# Substitutions in a minibinder against an HTH domain-containing protein

The target was an HTH domain-containing protein from Flavobacteriaceae.

Target sequence: MKSIDGMPRNRIKITRKRVFNGKPIRSTRRVERVLKLIIWLKEYRTIKGIAKHLNIHEKSVNRYLNLMVQLGFDVEVKTSKYHEYRITNIQEYFKLE

Starting binder sequence: PPPPPMSPEELRAFAERVEKLGRLARRIARIFGFSEEEARIVYRDLLREFLKEVREQRARRAQ

Folding the sequences together gives this model.
């Protein structure tokens, strides 16, 4: 009782569904970068330091910093030889006092 | 030596932080376009960091 293989050979080809496995492609690296940045910014950090720590391009760092502000974090800039950034209200999320 | 039990005020603050972290995780997921499952991972990792900090704070007070 085998059906013949006259099945439609659409382009459903093969790998179209490559990632169909039910789960959205989990962007583990994006999740990790967001969490790493929040924790990393407990102390002042430069753009270059942030980019290196997250393994991302320096051009992307400002986008992440703006997203931190959009998330409700207070991002403070320390102006010296070069700008350093820190989240100043992180205690409101991670400490009891 | 183990830290003392949390006071009622500490327990209330703890619950408020847990709720705040849940809202933060949901906000992160919305802005970054994360799936629901990714949002749960974010929340769990945020809680883990919070609990670690609480444990360290309480250990320092127990010295």
């Amino acid at each position: 009782m085998k059906s013949i293989d006259g099945m439609p050979r659409n382009r459903i080809k093969i790998t179209r569904k490559r990632v169909f496995n039910g789960k959205p492609i989990r962007s583990t690296r994006r999740v990790e970068r967001v969490l790493k940045l929040i924790i990393w910014l407990k102390e002042y950090r430069t753009i270059k330091g942030i980019a290196k720590h997250l393994n991302i391009h320096e051009k992307s760092v400002n986008r992440y910093l703006n997203l931190m502000v959009q998330l409700g974090f207070d991002v403070e800039v320390k102006t010296s030889k070069y700008h350093e950034y820190r989240i100043t209200n992180i205690q409101e999320y991670f400490k009891l006092e | 030596p183990p830290p003392p039990p949390m006071s009622p005020e500490e327990l209330r603050a703890f619950a408020e932080r847990v709720e705040k972290l849940g809202r933060l995780a949901r906000r992160i997921a919305r802005i970054f376009g994360f799936s629901e499952e990714e949002a749960r991972i974010v929340y769990r990792d945020l809680l883990r960091e919070f609990l670690k900090e609480v444990r360290e704070q309480r250990a320092r007070r127990a010295q």

All structures and effects were computed rather than measured, each effect by comparing scores of predicted interfaces.

(1) The binder mutant E38L/F50V was far inferior by the score to the starting design, the first template. In binder helix 2, E38 had lain against target S27 and V31, and F50 against target F94 and L96. The mutant could not be placed reliably, so the lost charge, the lost ring or both may have been responsible.

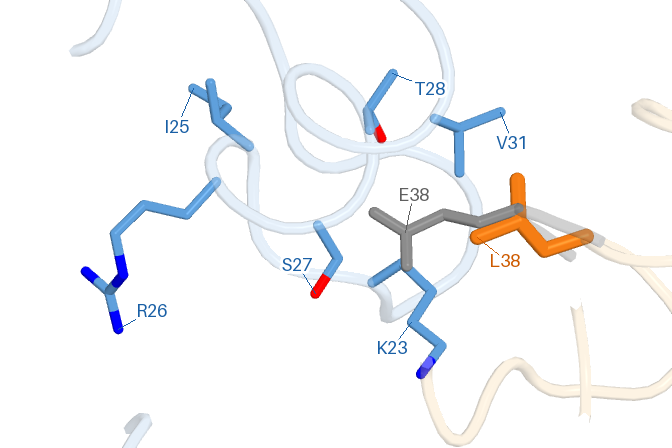
E38L near target S27 and V31, with the old side chain gray, the new one orange and target residues blue. Dashes in these pictures mark polar contacts in a single prediction; only those that persist from model to model count as bonds in the text.

(2) R17L with F34V was predicted to impair binding. In helix 1, R17 had hydrogen-bonded to the backbone of target E92 and K95, which a leucine side chain cannot do; L17 instead met target F94 and L96. Loop residue 34 exchanged target R30 and V31 for S27. The binder shifted, and its K20 lost a salt bridge to target E92, suggesting that the new nonpolar contacts did not replace the polar anchors.

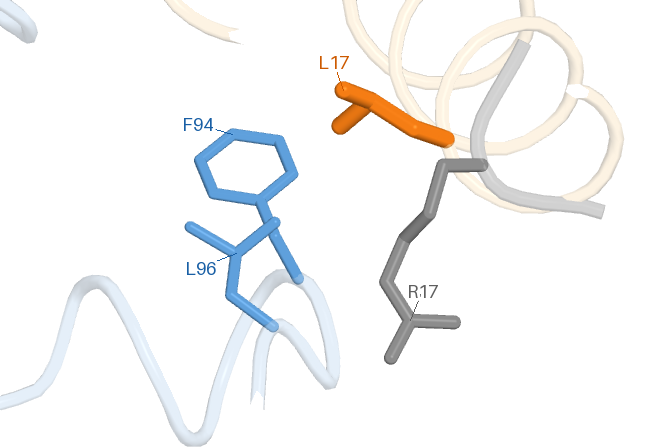
R17L with target F94 and L96.

(3) R27W/G33E was a poorer predicted binder. W27 kept the contact with target L71 and added a hydrogen bond to its backbone, while E33, replacing a glycine that had grazed target R30, found no steady partner. Binder L21, I28 and V42 lost contact with target F94, V34 and V31, respectively, which may have outweighed the new bond.

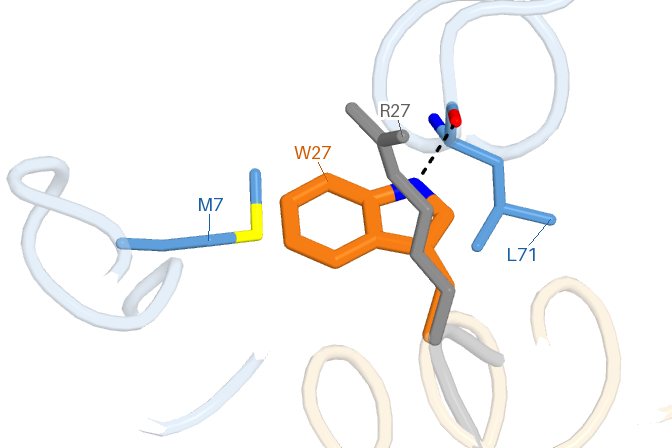
R27W beside target M7 and L71.

(4) Combining L24A and E38D was predicted to diminish binding greatly, and no dependable complex emerged. L24 had rested against the rings of target F73 and Y93, and E38 against target S27 and V31. Both substitutions shortened a side chain, plausibly loosening both helices at once.

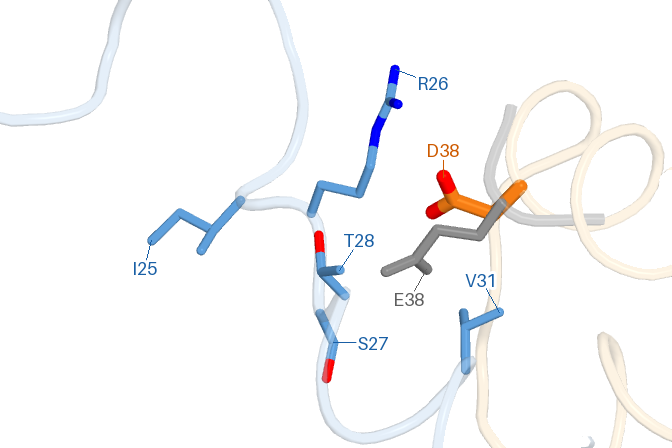
E38D near target S27 and V31.

(5) The K20L/E38K mutant was inferior by the score. Leucine removed the charge that had paired K20 with target E92, and lysine reversed the charge beside target S27 and V31, in a stretch rich in basic residues. An electrostatic cost was plausible, although the mutant's placement was uncertain.

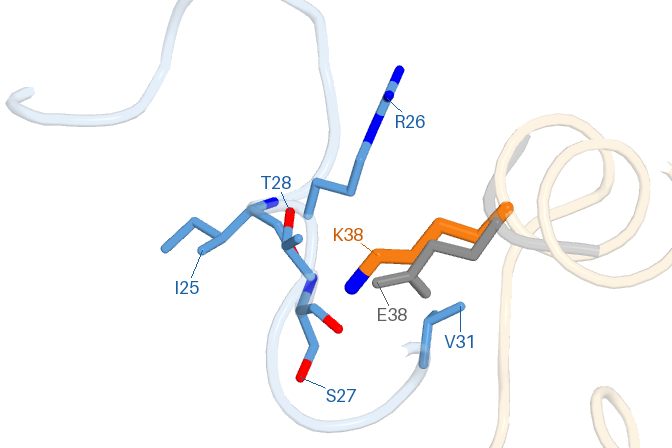
E38K with target R26, S27 and V31.

(6) F32W together with L46G gave a much poorer predicted binder that lacked a well-defined pose. F32 had contacted target V34, Y64 and L67, and L46 had touched target L35 and F94. Tryptophan may have crowded the first site, while glycine left no side chain for the second.

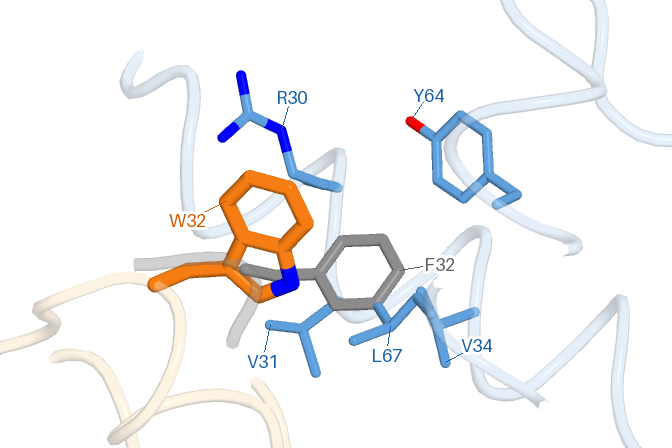
F32W among target R30, V34, Y64 and L67.

(7) F34L/L46W was predicted to impair binding. It removed the ring lying on target R30 and V31 and introduced a bulky one where leucine had met target L35 and F94. Either might have spoiled the fit, but the modelled complex was too uncertain to tell.

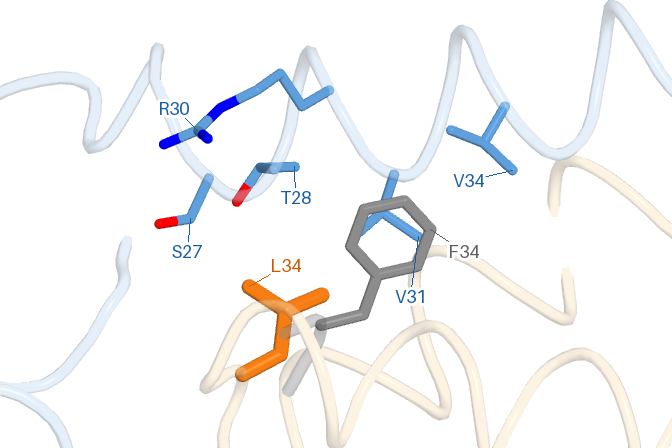
F34L beside target R30 and V31.

(8) With V42M and F50V, the design was inferior by the score and had no reliable placement. V42 had touched target V31, and F50 target F94 and L96. This second setback involving F50V suggested that the ring mattered, although the substitution was not tested alone.

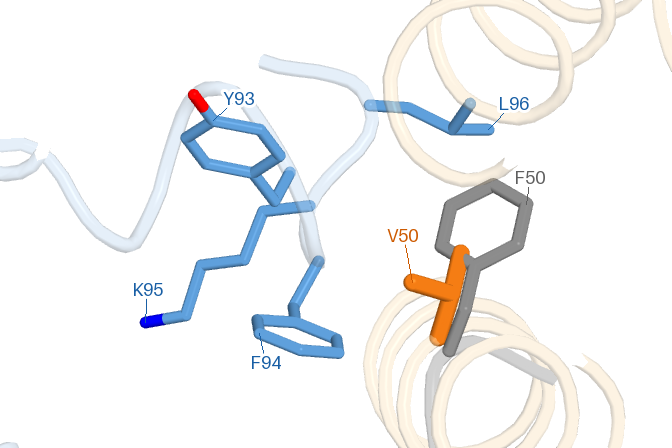
F50V near target F94 and L96.

(9) L24F/L46F was predicted to diminish binding sharply. The leucines had contacted target F73 and Y93, and target L35 and F94, respectively. No trustworthy pose was obtained, but since phenylalanine is also hydrophobic, size or shape was the likelier problem at one or both sites.

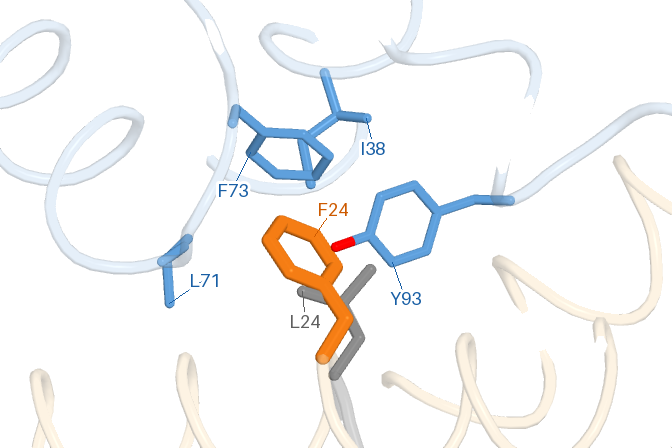
L24F with target L71, F73 and Y93.

(10) F32E/D45G was far superior by the score and became the template. F32 had hydrogen-bonded to target R30 through its backbone and touched target V34, Y64 and L67; E32 formed a salt bridge with that arginine and still reached target L67. G45 only brushed target L35, on which D45 had rested. Binder I41 and L46 gained contacts with target V31 and I38, respectively, while binder L21 lost target F94. Charge pairing and a closer approach of helix 2 may both have contributed.

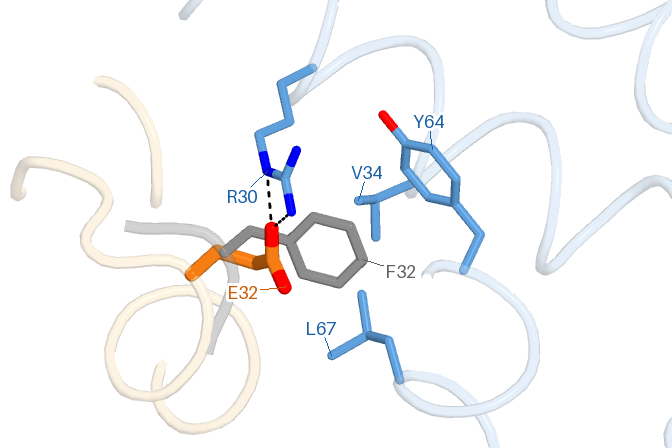
F32E among target R30, V34, Y64 and L67.

(11) On the new template, E32I/E38D gave a poorer predicted binder. I32 contacted target R30, V34, L67 and L71 but could not keep the salt bridge. At position 38, a hydrogen bond to target S27 gave way to a salt bridge with target K23. Binder R27, I28 and I31 also lost contacts. The gains apparently did not make up for these losses.

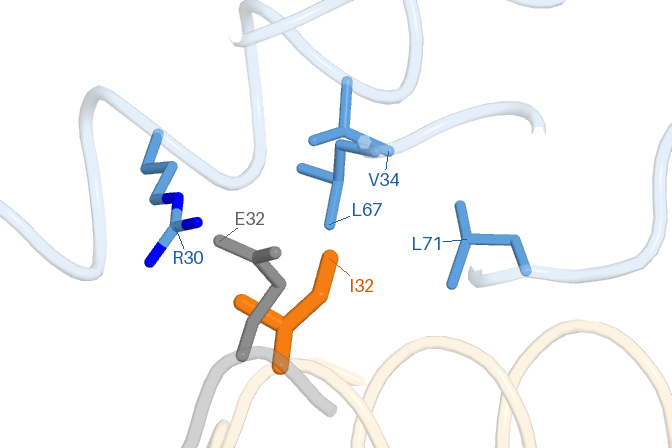
E32I with target R30, V34, L67 and L71.

(12) R17N and Q57H were together predicted to impair binding. The shorter N17 bonded to the backbone of target Y93 rather than that of E92 and K95, and H57 lost the glutamine's marginal contact with target L96 and E97. Packing by binder I28, I31 and L46 also thinned. Arginine's reach may have helped to seat the helices.

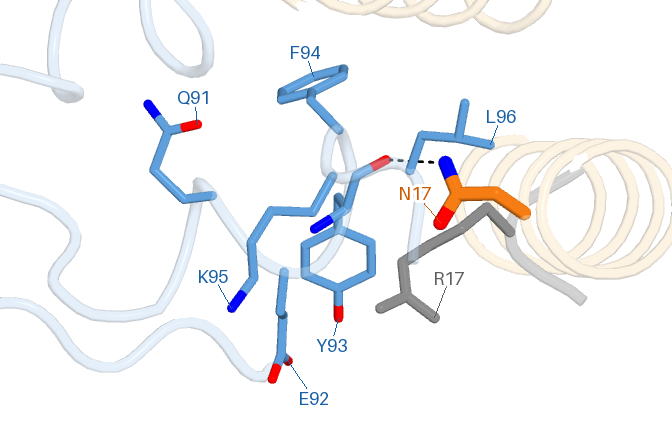
R17N near target E92, Y93 and K95.

(13) L46A/F50V was far inferior by the score, with no convincing pose. L46 had lain against target L35, I38 and F94, and F50 against target F94 and L96. Shrinking both probably removed much of the hydrophobic packing around target F94.

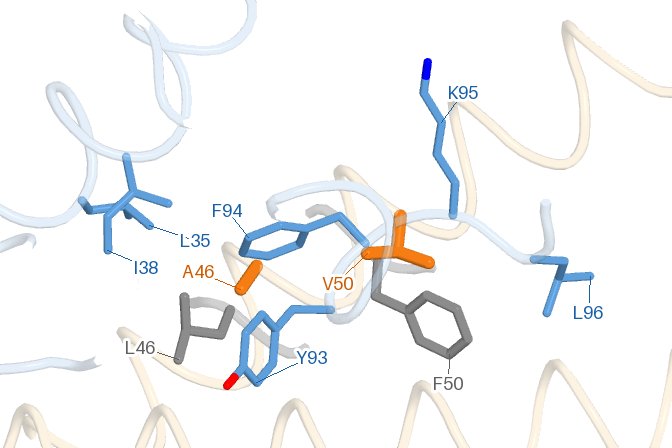
L46A and F50V with target L35, I38, F94 and L96.

(14) Introducing R17E and V42E was predicted to impair binding severely. One acid replaced the hydrogen-bond donor beside target E92, and the other a valine at the edge of nonpolar target V31 and L35. Repulsion and charge burial were possible causes, but the mutant could not be positioned with confidence.

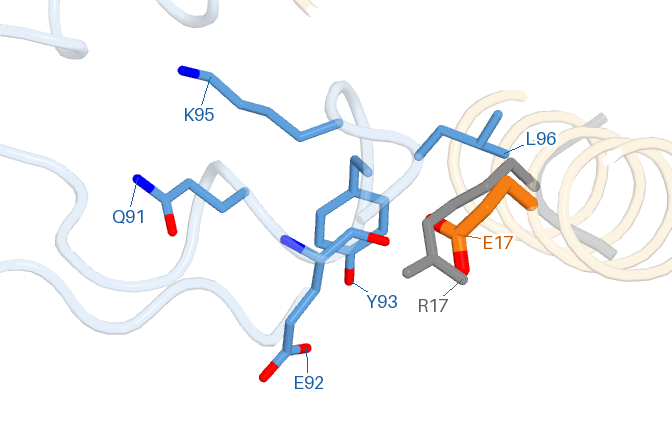
R17E beside target E92, Y93 and K95.

(15) L21V/G45Q was a much poorer predicted binder. V21 scarcely reached target Y93, against which leucine had packed. Q45 made fuller contact with target L35, yet binder I41 and L46 lost target V31 and I38, and binder E49 lost a salt bridge to target K42. The I41 and L46 contacts had appeared alongside G45, suggesting that a larger residue there held helix 2 away, though L21V may also have been costly.

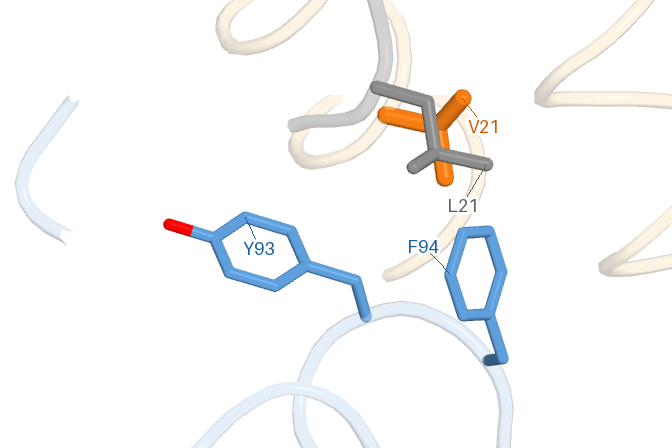
L21V near target Y93 and F94.

(16) I41L with E49M was predicted to improve binding, and both were carried into the template. L41 traded packing on target V31 for light contact with target T28, V31 and L35. M49 kept target I39 and F94 and added I38, while binder L21 regained target F94 and the E32 backbone bonded to target R30. Salt bridges from binder E49 and E53 to target K42 disappeared, as did the contact of binder L46 with target I38. A flexible, nonpolar methionine may have suited this hydrophobic patch better than glutamate.

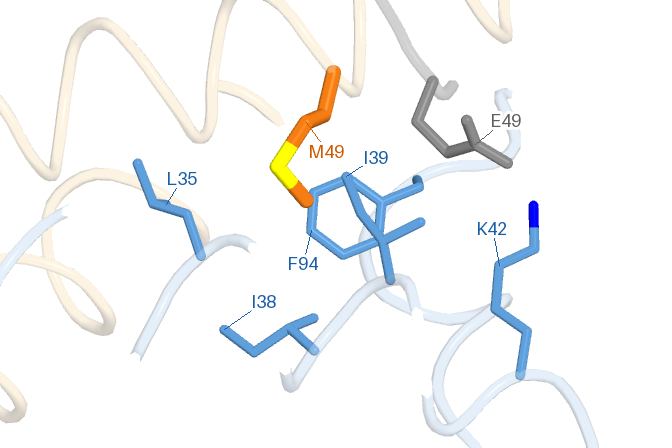
E49M among target I38, I39, K42 and F94.

(17) E19A/I31L was about equal by the score, and the template was retained. Position 19 had no persistent target contact in either form, and L31 touched target L67 and Q70 as isoleucine had, consistent with a conservative exchange.

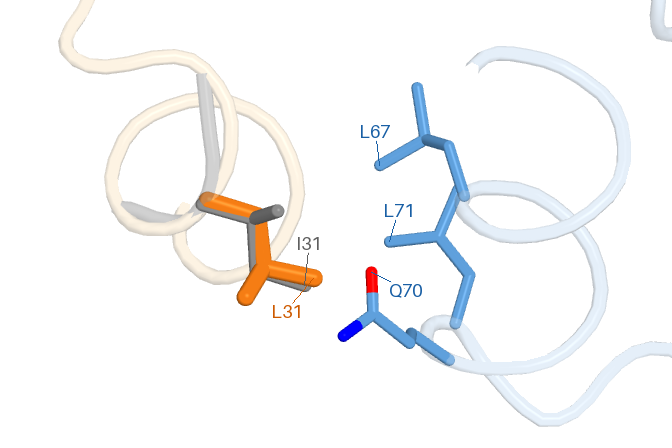
I31L with target L67, Q70 and L71.

The best design was mutant 16, which carried F32E, I41L, D45G and E49M. It was far superior to the start by the score, and its interface was predicted with confidence.

Final binder sequence: PPPPPMSPEELRAFAERVEKLGRLARRIARIEGFSEEEARLVYRGLLRMFLKEVREQRARRAQ

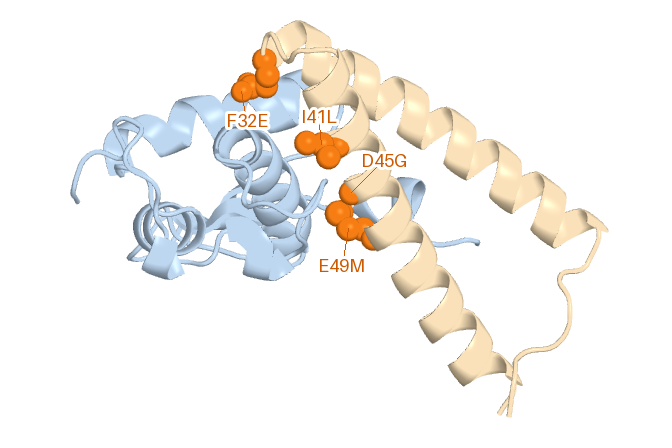
The final complex, with the target pale blue, the binder pale orange and the side chains changed by F32E, I41L, D45G and E49M as orange spheres.

Because all substitutions came in pairs, preferences at single positions remained inferences. The predictions favored a hydrophobic binder face: L21 and L24 against target Y93, I28 against target V34 and L71, F34 against target R30 and V31, and L46, M49 and F50 around target F94. Isoleucine and leucine both served at binder position 31. Around this face, they favored a long hydrogen-bond donor, R17, for the backbone of target E92 and K95, an acidic E32 opposite target R30, retention of K20 and E38, and a minimal G45 near target L35. They disfavored mutants that shrank or enlarged binder L24 or L46, trimmed L21, F34 or F50, replaced V42 with methionine or glutamate, or gave up the polar anchors at 17 and 32.